The nanobody studied here covered a patch of the UPF0102 protein HOB18_07025, from Nitrospinaceae, where β-strands, the end of a helix and neighboring loops offered a mix of hydrophobic and charged side chains. A structure prediction model supplied every structure and binding outcome below, and none was measured.

Target sequence (possibly one domain of the protein): MTEKRLKLGREGEDAAVAFLKDKGYRIIQKNFRSKLGEIDIIAQQKETVIFIEVKSRASHQFGHPFNAITPAKQGKIIQVAQSFLAKHRLMGNPARFDVVGLTIDPGNAKAFQIELLENAFQIS

Starting nanobody: QVQLVESGGGLVQAGGSLRLSCAASGSISSILSEGWYRQAPGKQRELVATITSAGRTNYADSVKGRFTISRDNAKNTVYLQMNSLKPEDTAVYYCRHLAVRDDGLKDYWGQGTQVTVSS

Predicted starting complex, target first:
């Protein structure tokens, strides 16, 4: 179970990256970790720095609205993002938080159905 | 491979003006931020001004209204117009480009140009 989940997570992350690149995102970093927490994908679109959470979803949830990220989780992601921006002296750039949802393709169990929610939450 | 070459520094009396230039050689794509930083003797390097690819600017409070950052895309050159110079502006000024390349950030710094403002 753990080994299968790790492989599926890596495959899902790779699928999310490929999807994002096709949408014109340029990947800055994957799996950014700090003492404050983690961010799955950091990317650029034009001048905007985009922090992306990748969520796996059950196959029956494809096409349904994403569940909201809790305020606690949002706060953690924002803190990690601010740390990244400060580290790279990017506080003068606009920043955005996106969510990518992955579900197993009902017609192809080896592929993902991928949904993107731009601006899933903001720094208040 | 990218090199940044600063020019335009020198000695100037208080109240005077200088224009710094930072020309980029080599291939730079996917720029996130370009800017100028300065370091006075015994002090930490500090932000002066930044400009994004869409032209959004940001300035340190100490230089607002006196300094202007701009970019000439055709020449791959970023400028810092410094007016009403004060002795406190004396420092080595560094040009910086931050770009996204192949799966990562690439931070480019110039060698620095000395600005000395005499009272």
């Amino acid at each position: 179970m753990t080994e299968k989940r790790l492989k599926l997570g890596r495959e899902g992350e790779d699928a999310a990256v490929a999807f994002l690149k096709d949408k014109g995102y340029r990947i800055i970093q994957k799996n950014f970790r700090s003492k404050l927490g983690e961010i799955d994908i950091i990317a650029q679109q034009k001048e905007t720095v985009i922090f992306i959470e990748v969520k796996s979803r059950a196959s029956h949830q494809f096409g349904h609205p994403f569940n909201a990220i809790t305020p606690a989780k949002q706060g953690k992601i924002i803190q990690v993002a601010q740390s990244f921006l400060a580290k790279h002296r990017l506080m003068g750039n606009p920043a955005r938080f996106d969510v990518v949802g992955l579900t197993i393709d009902p017609g192809n169990a080896k592929a993902f159905q991928i949904e993107l929610l731009e601006n899933a939450f903001q720094i208040s | 491979q990218v090199q940044l070459v600063e020019s335009g520094g020198g000695l100037v009396q208080a109240g005077g003006s200088l224009r710094l230039s930072c020309a980029a050689s080599g291939s730079i794509s996917s720029i996130l931020s370009e800017g100028w930083y300065r370091q006075a003797p015994g002090k930490q390097r500090e932000l002066v001004a930044t400009i994004t690819s869409a032209g959004r600017t940001n300035y340190a409070d100490s230089v607002k209204g006196r300094f202007t950052i701009s970019r000439d895309n055709a020449k791959n050159t970023v400028y810092l117009q410094m007016n009403s110079l004060k002795p406190e502006d004396t420092a080595v000024y560094y040009c910086r480009h931050l770009a996204v390349r192949d799966d990562g950030l690439k931070d480019y710094w110039g060698q620095g140009t000395q600005v000395t403002v005499s009272s």

Residues are numbered sequentially along each chain, not by an antibody scheme. At the start, the binder's CDR1 lay against target Arg26, Gln44 and Val49, and CDR2 against target Glu47, Asn93 and Pro94. CDR3 reached target Ile28, His88, Arg89 and Leu90. Every replacement was made in the binder, and each variant was built from and compared with the current lead, initially this starting design.

## Variant 1: position 53

Ser53→Leu changed a CDR2 residue that only grazed target Lys46 and Glu47. Following this replacement, predicted binding was essentially unaltered, and the starting design remained the current lead. The leucine just brushed Glu47, while binder Thr52 and Ala54 lost some packing. A larger hydrophobic group probably had little to gain beside these charged residues.

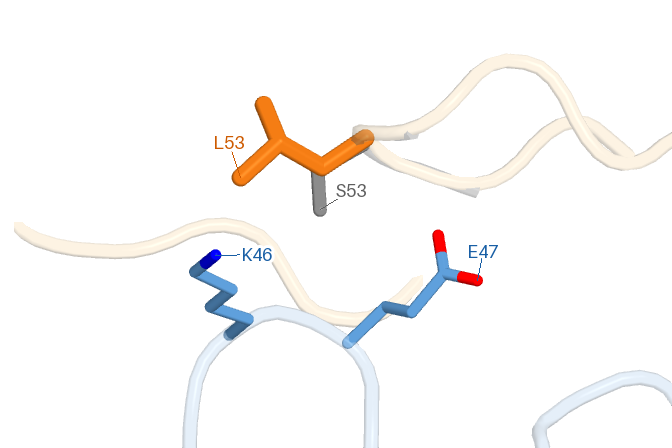
Ser53→Leu beside target Lys46 and Glu47, with the old side chain in gray, the new one in orange and target residues in blue. Here and below, any dashes link polar atoms that lie close in one sampled model; the discussion ignores those that don't recur across predictions.

## Variant 2: positions 52 and 96

Thr52→Ile + Arg96→Ser altered CDR2 and CDR3. Thr52 had hydrogen-bonded to target Glu47 and packed against it and Asn93, while Arg96 had bonded to the backbone of target His88 and Arg89. Predicted binding with this pair worsened sharply, and it was dropped.

Ile52 packed against Glu47 and Pro94 but had no hydroxyl to donate a hydrogen bond. Ser96 bonded to Arg89, which also gained polar contacts with binder Tyr37 and Asp107. However, CDR1 lost contacts with target Gln44 and Val49, suggesting that the gains came at the expense of the overall fit.

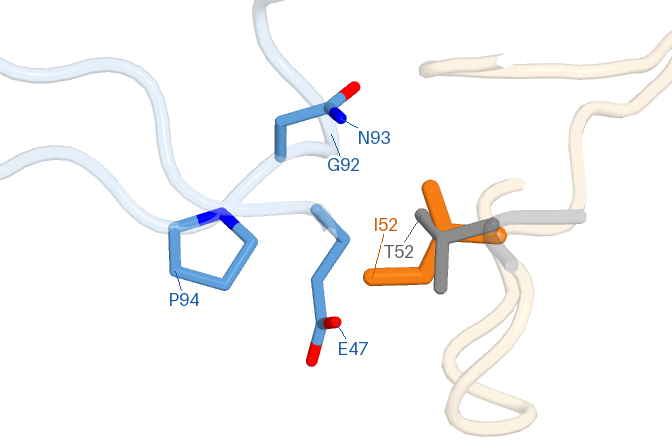
Thr52→Ile with target Glu47, Gly92, Asn93 and Pro94.

## Variant 3: position 96

Arg96→Lys kept the positive charge of the residue that bonded to the backbone of target His88 and Arg89. It greatly weakened predicted binding and was set aside. The model could no longer place the binder with confidence. Lysine lacks arginine's broad array of hydrogen-bond donors, which may have mattered in this particular background.

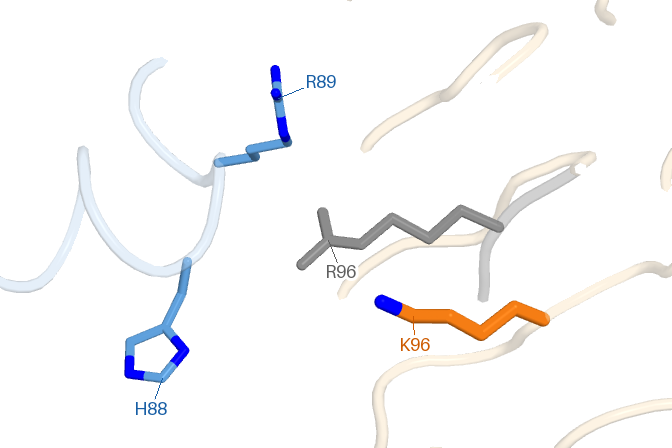
Arg96→Lys near target His88 and Arg89.

## Variant 4: positions 30 and 107

Ser30→Gly + Asp107→Ala removed a CDR1 side chain that hydrogen-bonded to target Arg26 and a CDR3 charge with no stable target contact. When modeled, the pair appeared to enhance binding, and this variant became the current lead.

The Gly30 backbone bonded to target Gln44, while Ala107 still made no steady contact. In CDR3, Asp103 now packed against target Ile27 and Gly104 formed a backbone-to-backbone hydrogen bond with it, although Arg96 lost its contacts. The binder may have settled closer to the target's strands, but neither replacement could be credited alone.

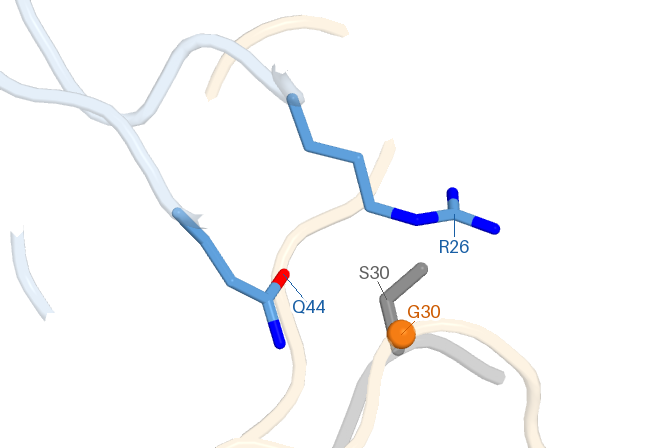
Ser30→Gly with target Arg26 and Gln44.

## Variant 5: positions 31 and 32

Ile31→Val + Leu32→Ser shortened adjacent CDR1 residues. The Ile31 backbone had bonded to target Gln44. Leu32 had nestled among target Gln44, Glu47, Val49 and Leu90, with its backbone bonded to Asn93. Judging by the prediction, I'd call this pair a heavy loser for binding, and it was discarded. No reliable pose emerged. The likelier cause was Ser32, too small and polar to fill the leucine's place, though Val31 was not tested separately.

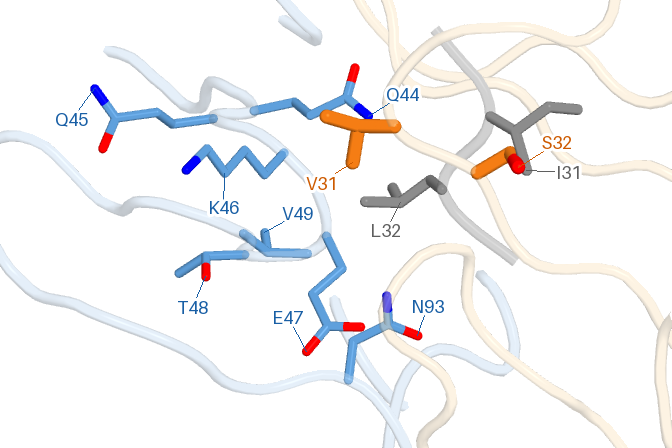
Ile31→Val + Leu32→Ser, overlaid on the earlier pose, near target Gln44, Glu47, Val49 and Asn93.

## Variant 6: position 58

Asn58→Tyr enlarged a CDR2 residue that rested against target Gly92. With this replacement included, the binder was expected to outbind the current lead, and it took over that role.

Tyr58 covered both Met91 and Gly92 of the target. Elsewhere, binder Arg96 regained its bond to the target His88 backbone, and binder Asp103 lost its packing on Ile27. Glycine leaves the backbone exposed and methionine offers a pliable nonpolar surface, so a flat ring of this size plausibly suited both.

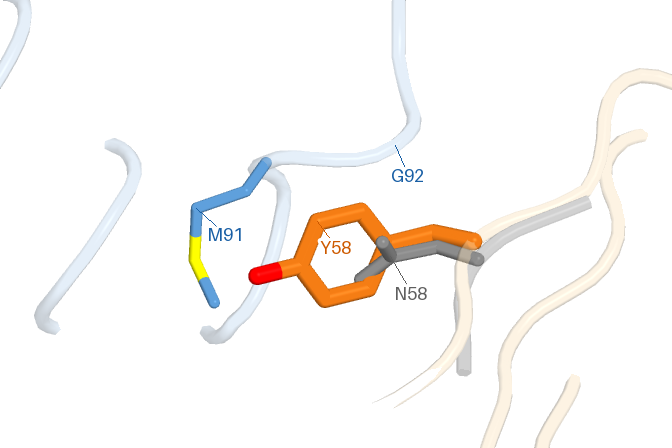
Asn58→Tyr against target Met91 and Gly92.

## Variant 7: positions 53, 54 and 96

In Ser53→Tyr + Ala54→Arg + Arg96→Thr, the old serine had skimmed target Glu47, the alanine's backbone had bonded to Glu47, and the arginine had bonded to the target His88 backbone. Following these replacements, predicted binding was much reduced, so none was kept.

Tyr53 packed against target Lys46 and Glu47 and hydrogen-bonded to the latter, while Thr96 made no lasting contact. Arg54 packed against Glu47 without the backbone bond and brought its positive charge close to Lys46. Repulsion or crowding there may have outweighed the tyrosine's new contacts.

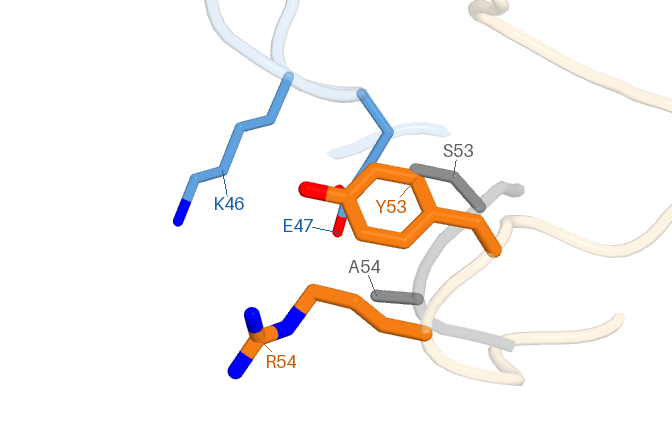
Ser53→Tyr + Ala54→Arg beside target Lys46 and Glu47.

## Variant 8: positions 30 and 56

Gly30→Arg + Arg56→Lys replaced the glycine whose backbone bonded to target Gln44 and a CDR2 arginine that lay against target Pro94. Computed binding with this pair worsened, and the current lead stood. Arg30 gave up the Gln44 bond and packed against target Arg26, while Lys56 only brushed Gly92 and Pro94. The meeting of positive charges at Arg26 was the more apparent liability.

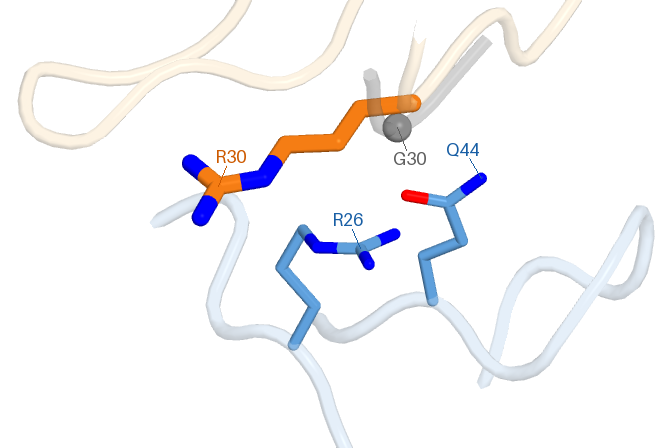
Gly30→Arg with target Arg26 and Gln44.

## Variant 9: positions 54, 56 and 96

Ala54→Gly + Arg56→Ser + Arg96→Lys changed residues that had, respectively, made a backbone bond to target Glu47, packed against Pro94 and bonded to the His88 backbone. Together they strengthened predicted binding, and all were carried into the new current lead.

Gly54 and Ser56 touched the target only lightly, Lys96 had no steady contact, and binder Asp103 returned to target Ile27. These contacts did not readily explain the gain, though a less bulky CDR2 may have seated more easily. Lys96, which had fared so poorly in the starting design, was accommodated here, so a replacement's effect can depend on the rest of the sequence.

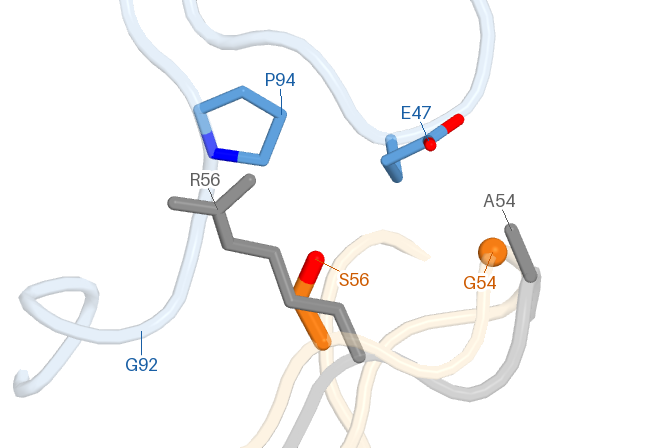
Ala54→Gly + Arg56→Ser near target Glu47, Gly92 and Pro94.

## Variant 10: positions 32, 53 and 58

Leu32→Arg + Ser53→Tyr + Tyr58→Met altered the leucine lodged by target Val49 and Leu90, the serine grazing Glu47, and the ring covering Met91 and Gly92. In the model, the combination appeared to impair binding severely, and it was rejected. The binder had no dependable placement. Forcing a charge into the leucine's partly hydrophobic niche was a plausible cause, as was losing the ring.

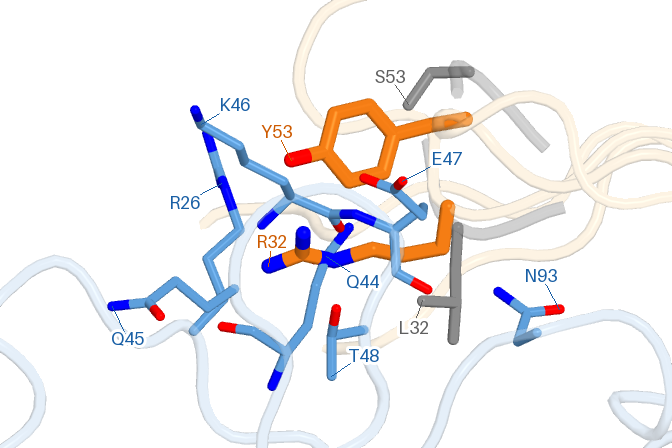
Leu32→Arg + Ser53→Tyr, overlaid on the earlier pose, near target Arg26, Gln44, Lys46, Glu47 and Asn93.

## Variant 11: positions 30, 58 and 104

Gly30→Lys + Tyr58→Lys + Gly104→Arg replaced the glycines whose backbones bonded to target Gln44 and Ile27, along with the tyrosine on Met91 and Gly92. I'd call this set a major loser for predicted binding, and it went no further. The pose became uncertain. Long side chains may have obstructed the close backbone approaches, and the added positive charge probably suited a surface bearing Arg26 poorly.

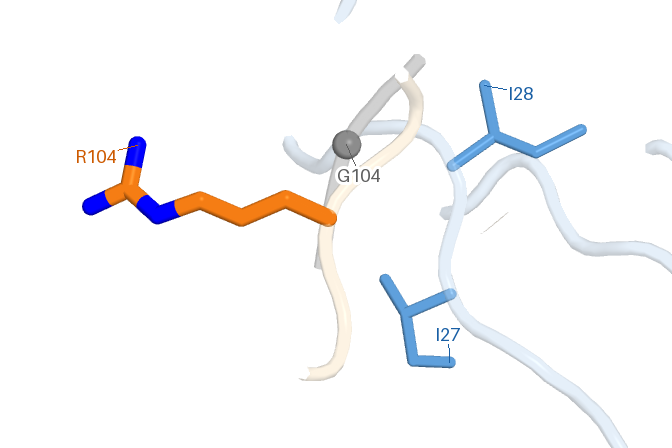
Gly104→Arg, overlaid on the earlier pose, beside target Ile27 and Ile28.

## Variant 12: positions 30 and 58

Gly30→Asn + Tyr58→Lys again changed the binder's contacts with target Gln44 and with Met91 and Gly92. With both included, the binder was predicted to fall far short of the current lead, which was retained.

Asn30 kept the backbone bond to Gln44 and added packing against target Arg26, and Lys58 still touched Met91 and Gly92. The contacts alone therefore did not explain the drop. A flexible, charged chain may simply have been a poor substitute for a ring on the same surface.

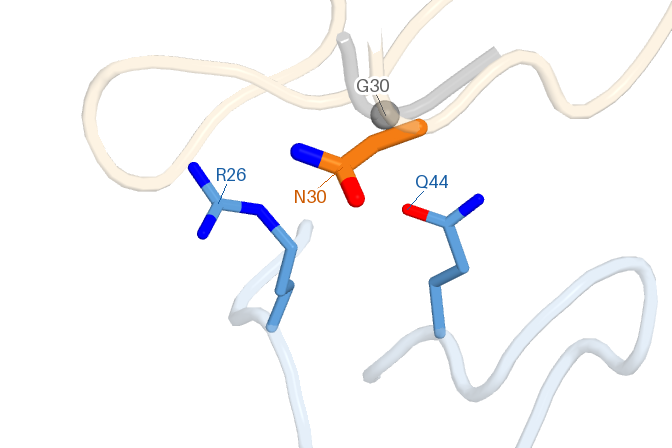
Gly30→Asn with target Arg26 and Gln44.

## Variant 13: positions 30 and 57

Gly30→Leu + Thr57→Ile put hydrophobic side chains in place of the glycine bonded to target Gln44 and a CDR2 threonine that skimmed target Gly92. Following these replacements, computed binding was greatly reduced, and both were dropped. No convincing complex was found. Leucine may have crowded the polar Arg26 and Gln44, but a contribution from Ile57 could not be excluded.

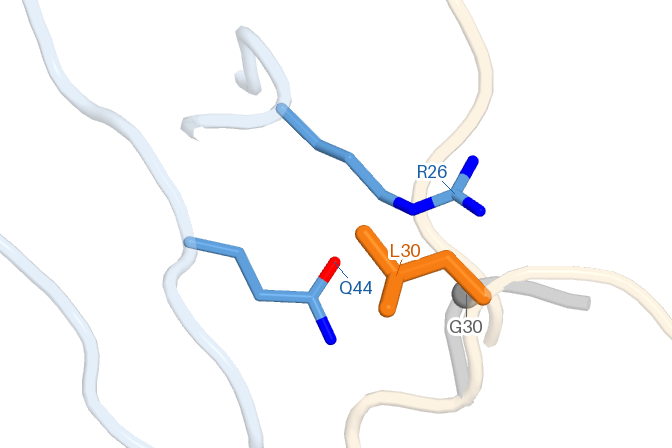
Gly30→Leu, overlaid on the earlier pose, near target Arg26 and Gln44.

## Variant 14: position 54

Gly54→Tyr added a ring where the binder had made only glancing contact with target Glu47. Predicted binding with it worsened steeply, so the glycine stayed. Tyr54 packed against target Pro94, but binder Leu32 lost contact with Val49 and binder Asp103 with Ile27. Bulk here apparently shifted the binder, gaining a local contact while loosening the other loops.

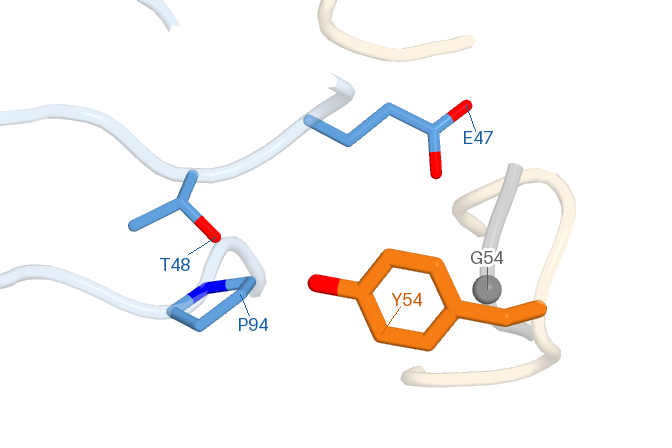
Gly54→Tyr with target Glu47, Thr48 and Pro94.

## Variant 15: positions 32, 53 and 105

Leu32→Phe + Ser53→Asn + Leu105→Pro changed the leucine against target Val49 and Leu90, the serine near Glu47, and a CDR3 leucine packed against target Ile28 and His88. The set drastically weakened modeled binding and was not adopted. No trustworthy pose remained. Phenylalanine may have been too large for its niche, or proline may have distorted CDR3 next to the backbone bond made by Gly104.

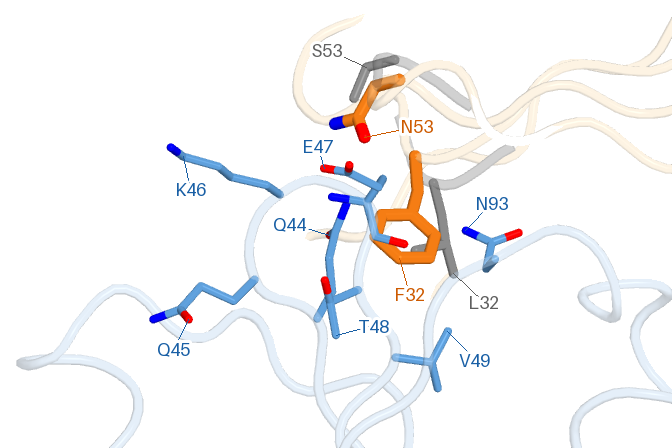
Leu32→Phe + Ser53→Asn, overlaid on the earlier pose, near target Gln44, Lys46, Glu47, Val49 and Asn93.

## Variant 16: position 105

Leu105→Gln changed only the residue packed against target Ile28 and His88. When modeled, it appeared to impair binding profoundly, and the leucine was kept. The binder could not be confidently positioned. Glutamine is similar in size to leucine but ends in a polar amide, which suggested that this spot needed hydrophobic contact.

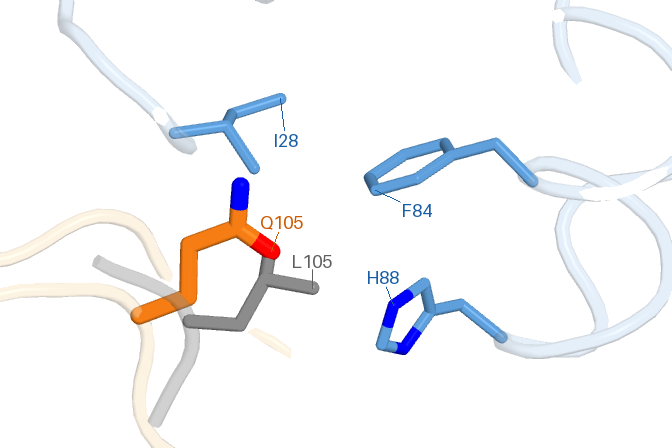
Leu105→Gln, overlaid on the earlier pose, among target Ile28, Phe84 and His88.

## Variant 17: positions 56 and 58

Ser56→Asp + Tyr58→Trp replaced a serine brushing target Gly92 and Pro94 and the tyrosine lying on Met91 and Gly92. On the computed result, I'd call the pair a severe loser for binding, and the current lead was unchanged. The model settled on no clear pose. Tryptophan may have been too broad, or aspartate's charge may have been unwelcome beside this uncharged stretch of loop.

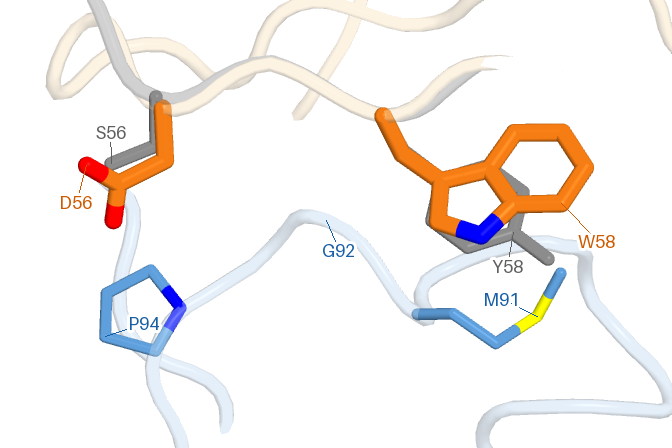
Ser56→Asp + Tyr58→Trp, overlaid on the earlier pose, near target Met91, Gly92 and Pro94.

## Variant 18: positions 56, 57 and 105

Ser56→Asn + Thr57→Asn + Leu105→Val altered light CDR2 contacts around target Gly92 and the leucine against target Ile28 and His88. With these included, the binder was expected to underperform the current lead by a wide margin, and they were discarded. Its placement was again unresolved. Valine is hydrophobic but shorter than leucine and may not have reached the same partners, though the asparagines could also have contributed.

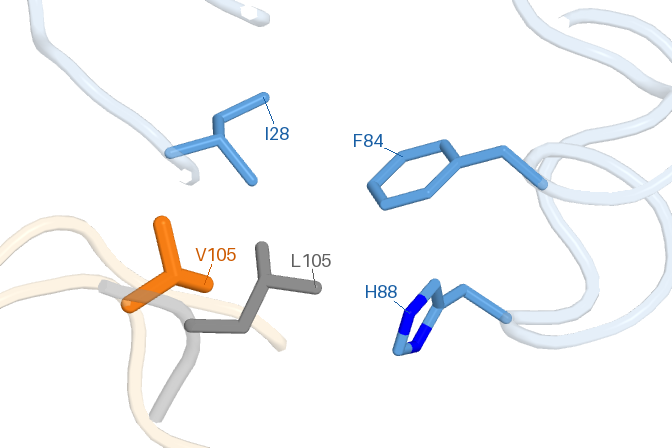
Leu105→Val, overlaid on the earlier pose, among target Ile28, Phe84 and His88.

## The resulting design

Variant 9 was the best overall, carrying Ser30→Gly + Ala54→Gly + Arg56→Ser + Asn58→Tyr + Arg96→Lys + Asp107→Ala. It was predicted to bind far better than the starting design, with a confidently modeled interface.

Final nanobody: QVQLVESGGGLVQAGGSLRLSCAASGSISGILSEGWYRQAPGKQRELVATITSGGSTYYADSVKGRFTISRDNAKNTVYLQMNSLKPEDTAVYYCKHLAVRDDGLKAYWGQGTQVTVSS

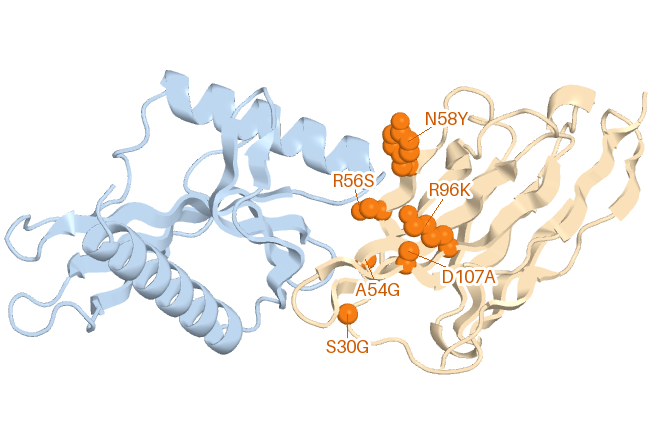
The whole final complex, with the target in pale blue, the binder in pale orange and side chains that differ from the start as orange spheres.

## What the target wants from a binder

The predictions favored leucine at binder position 32, against target Val49 and Leu90, leucine at 105, against Ile28 and His88, and tyrosine at 58, over Met91 and Gly92. Single replacements supported the choices at 58 and 105, whereas the case for 32 rested on its contacts and on combined changes.

They also favored glycine at binder positions 30 and 104, whose backbones bonded to target Gln44 and Ile27, and small residues at 54 and 56. Further support in the final model came from binder Ile31 bonding to target Gln44, Thr52 packing against Glu47 and Asn93, and Leu98 and Val100 covering Leu90 and Ile28. Binder Asp103 formed a salt bridge with target Lys21, and framework Tyr37 and Leu47 rested against target Arg89.

The predictions argued against bulk at binder position 54 and a polar side chain at 105. More tentatively, they disfavored positive charge near target Arg26 or Lys46 and any exchange of Leu32 or Tyr58, even for a similar residue. Extra local contacts brought no predicted benefit when they loosened the fit of the other loops.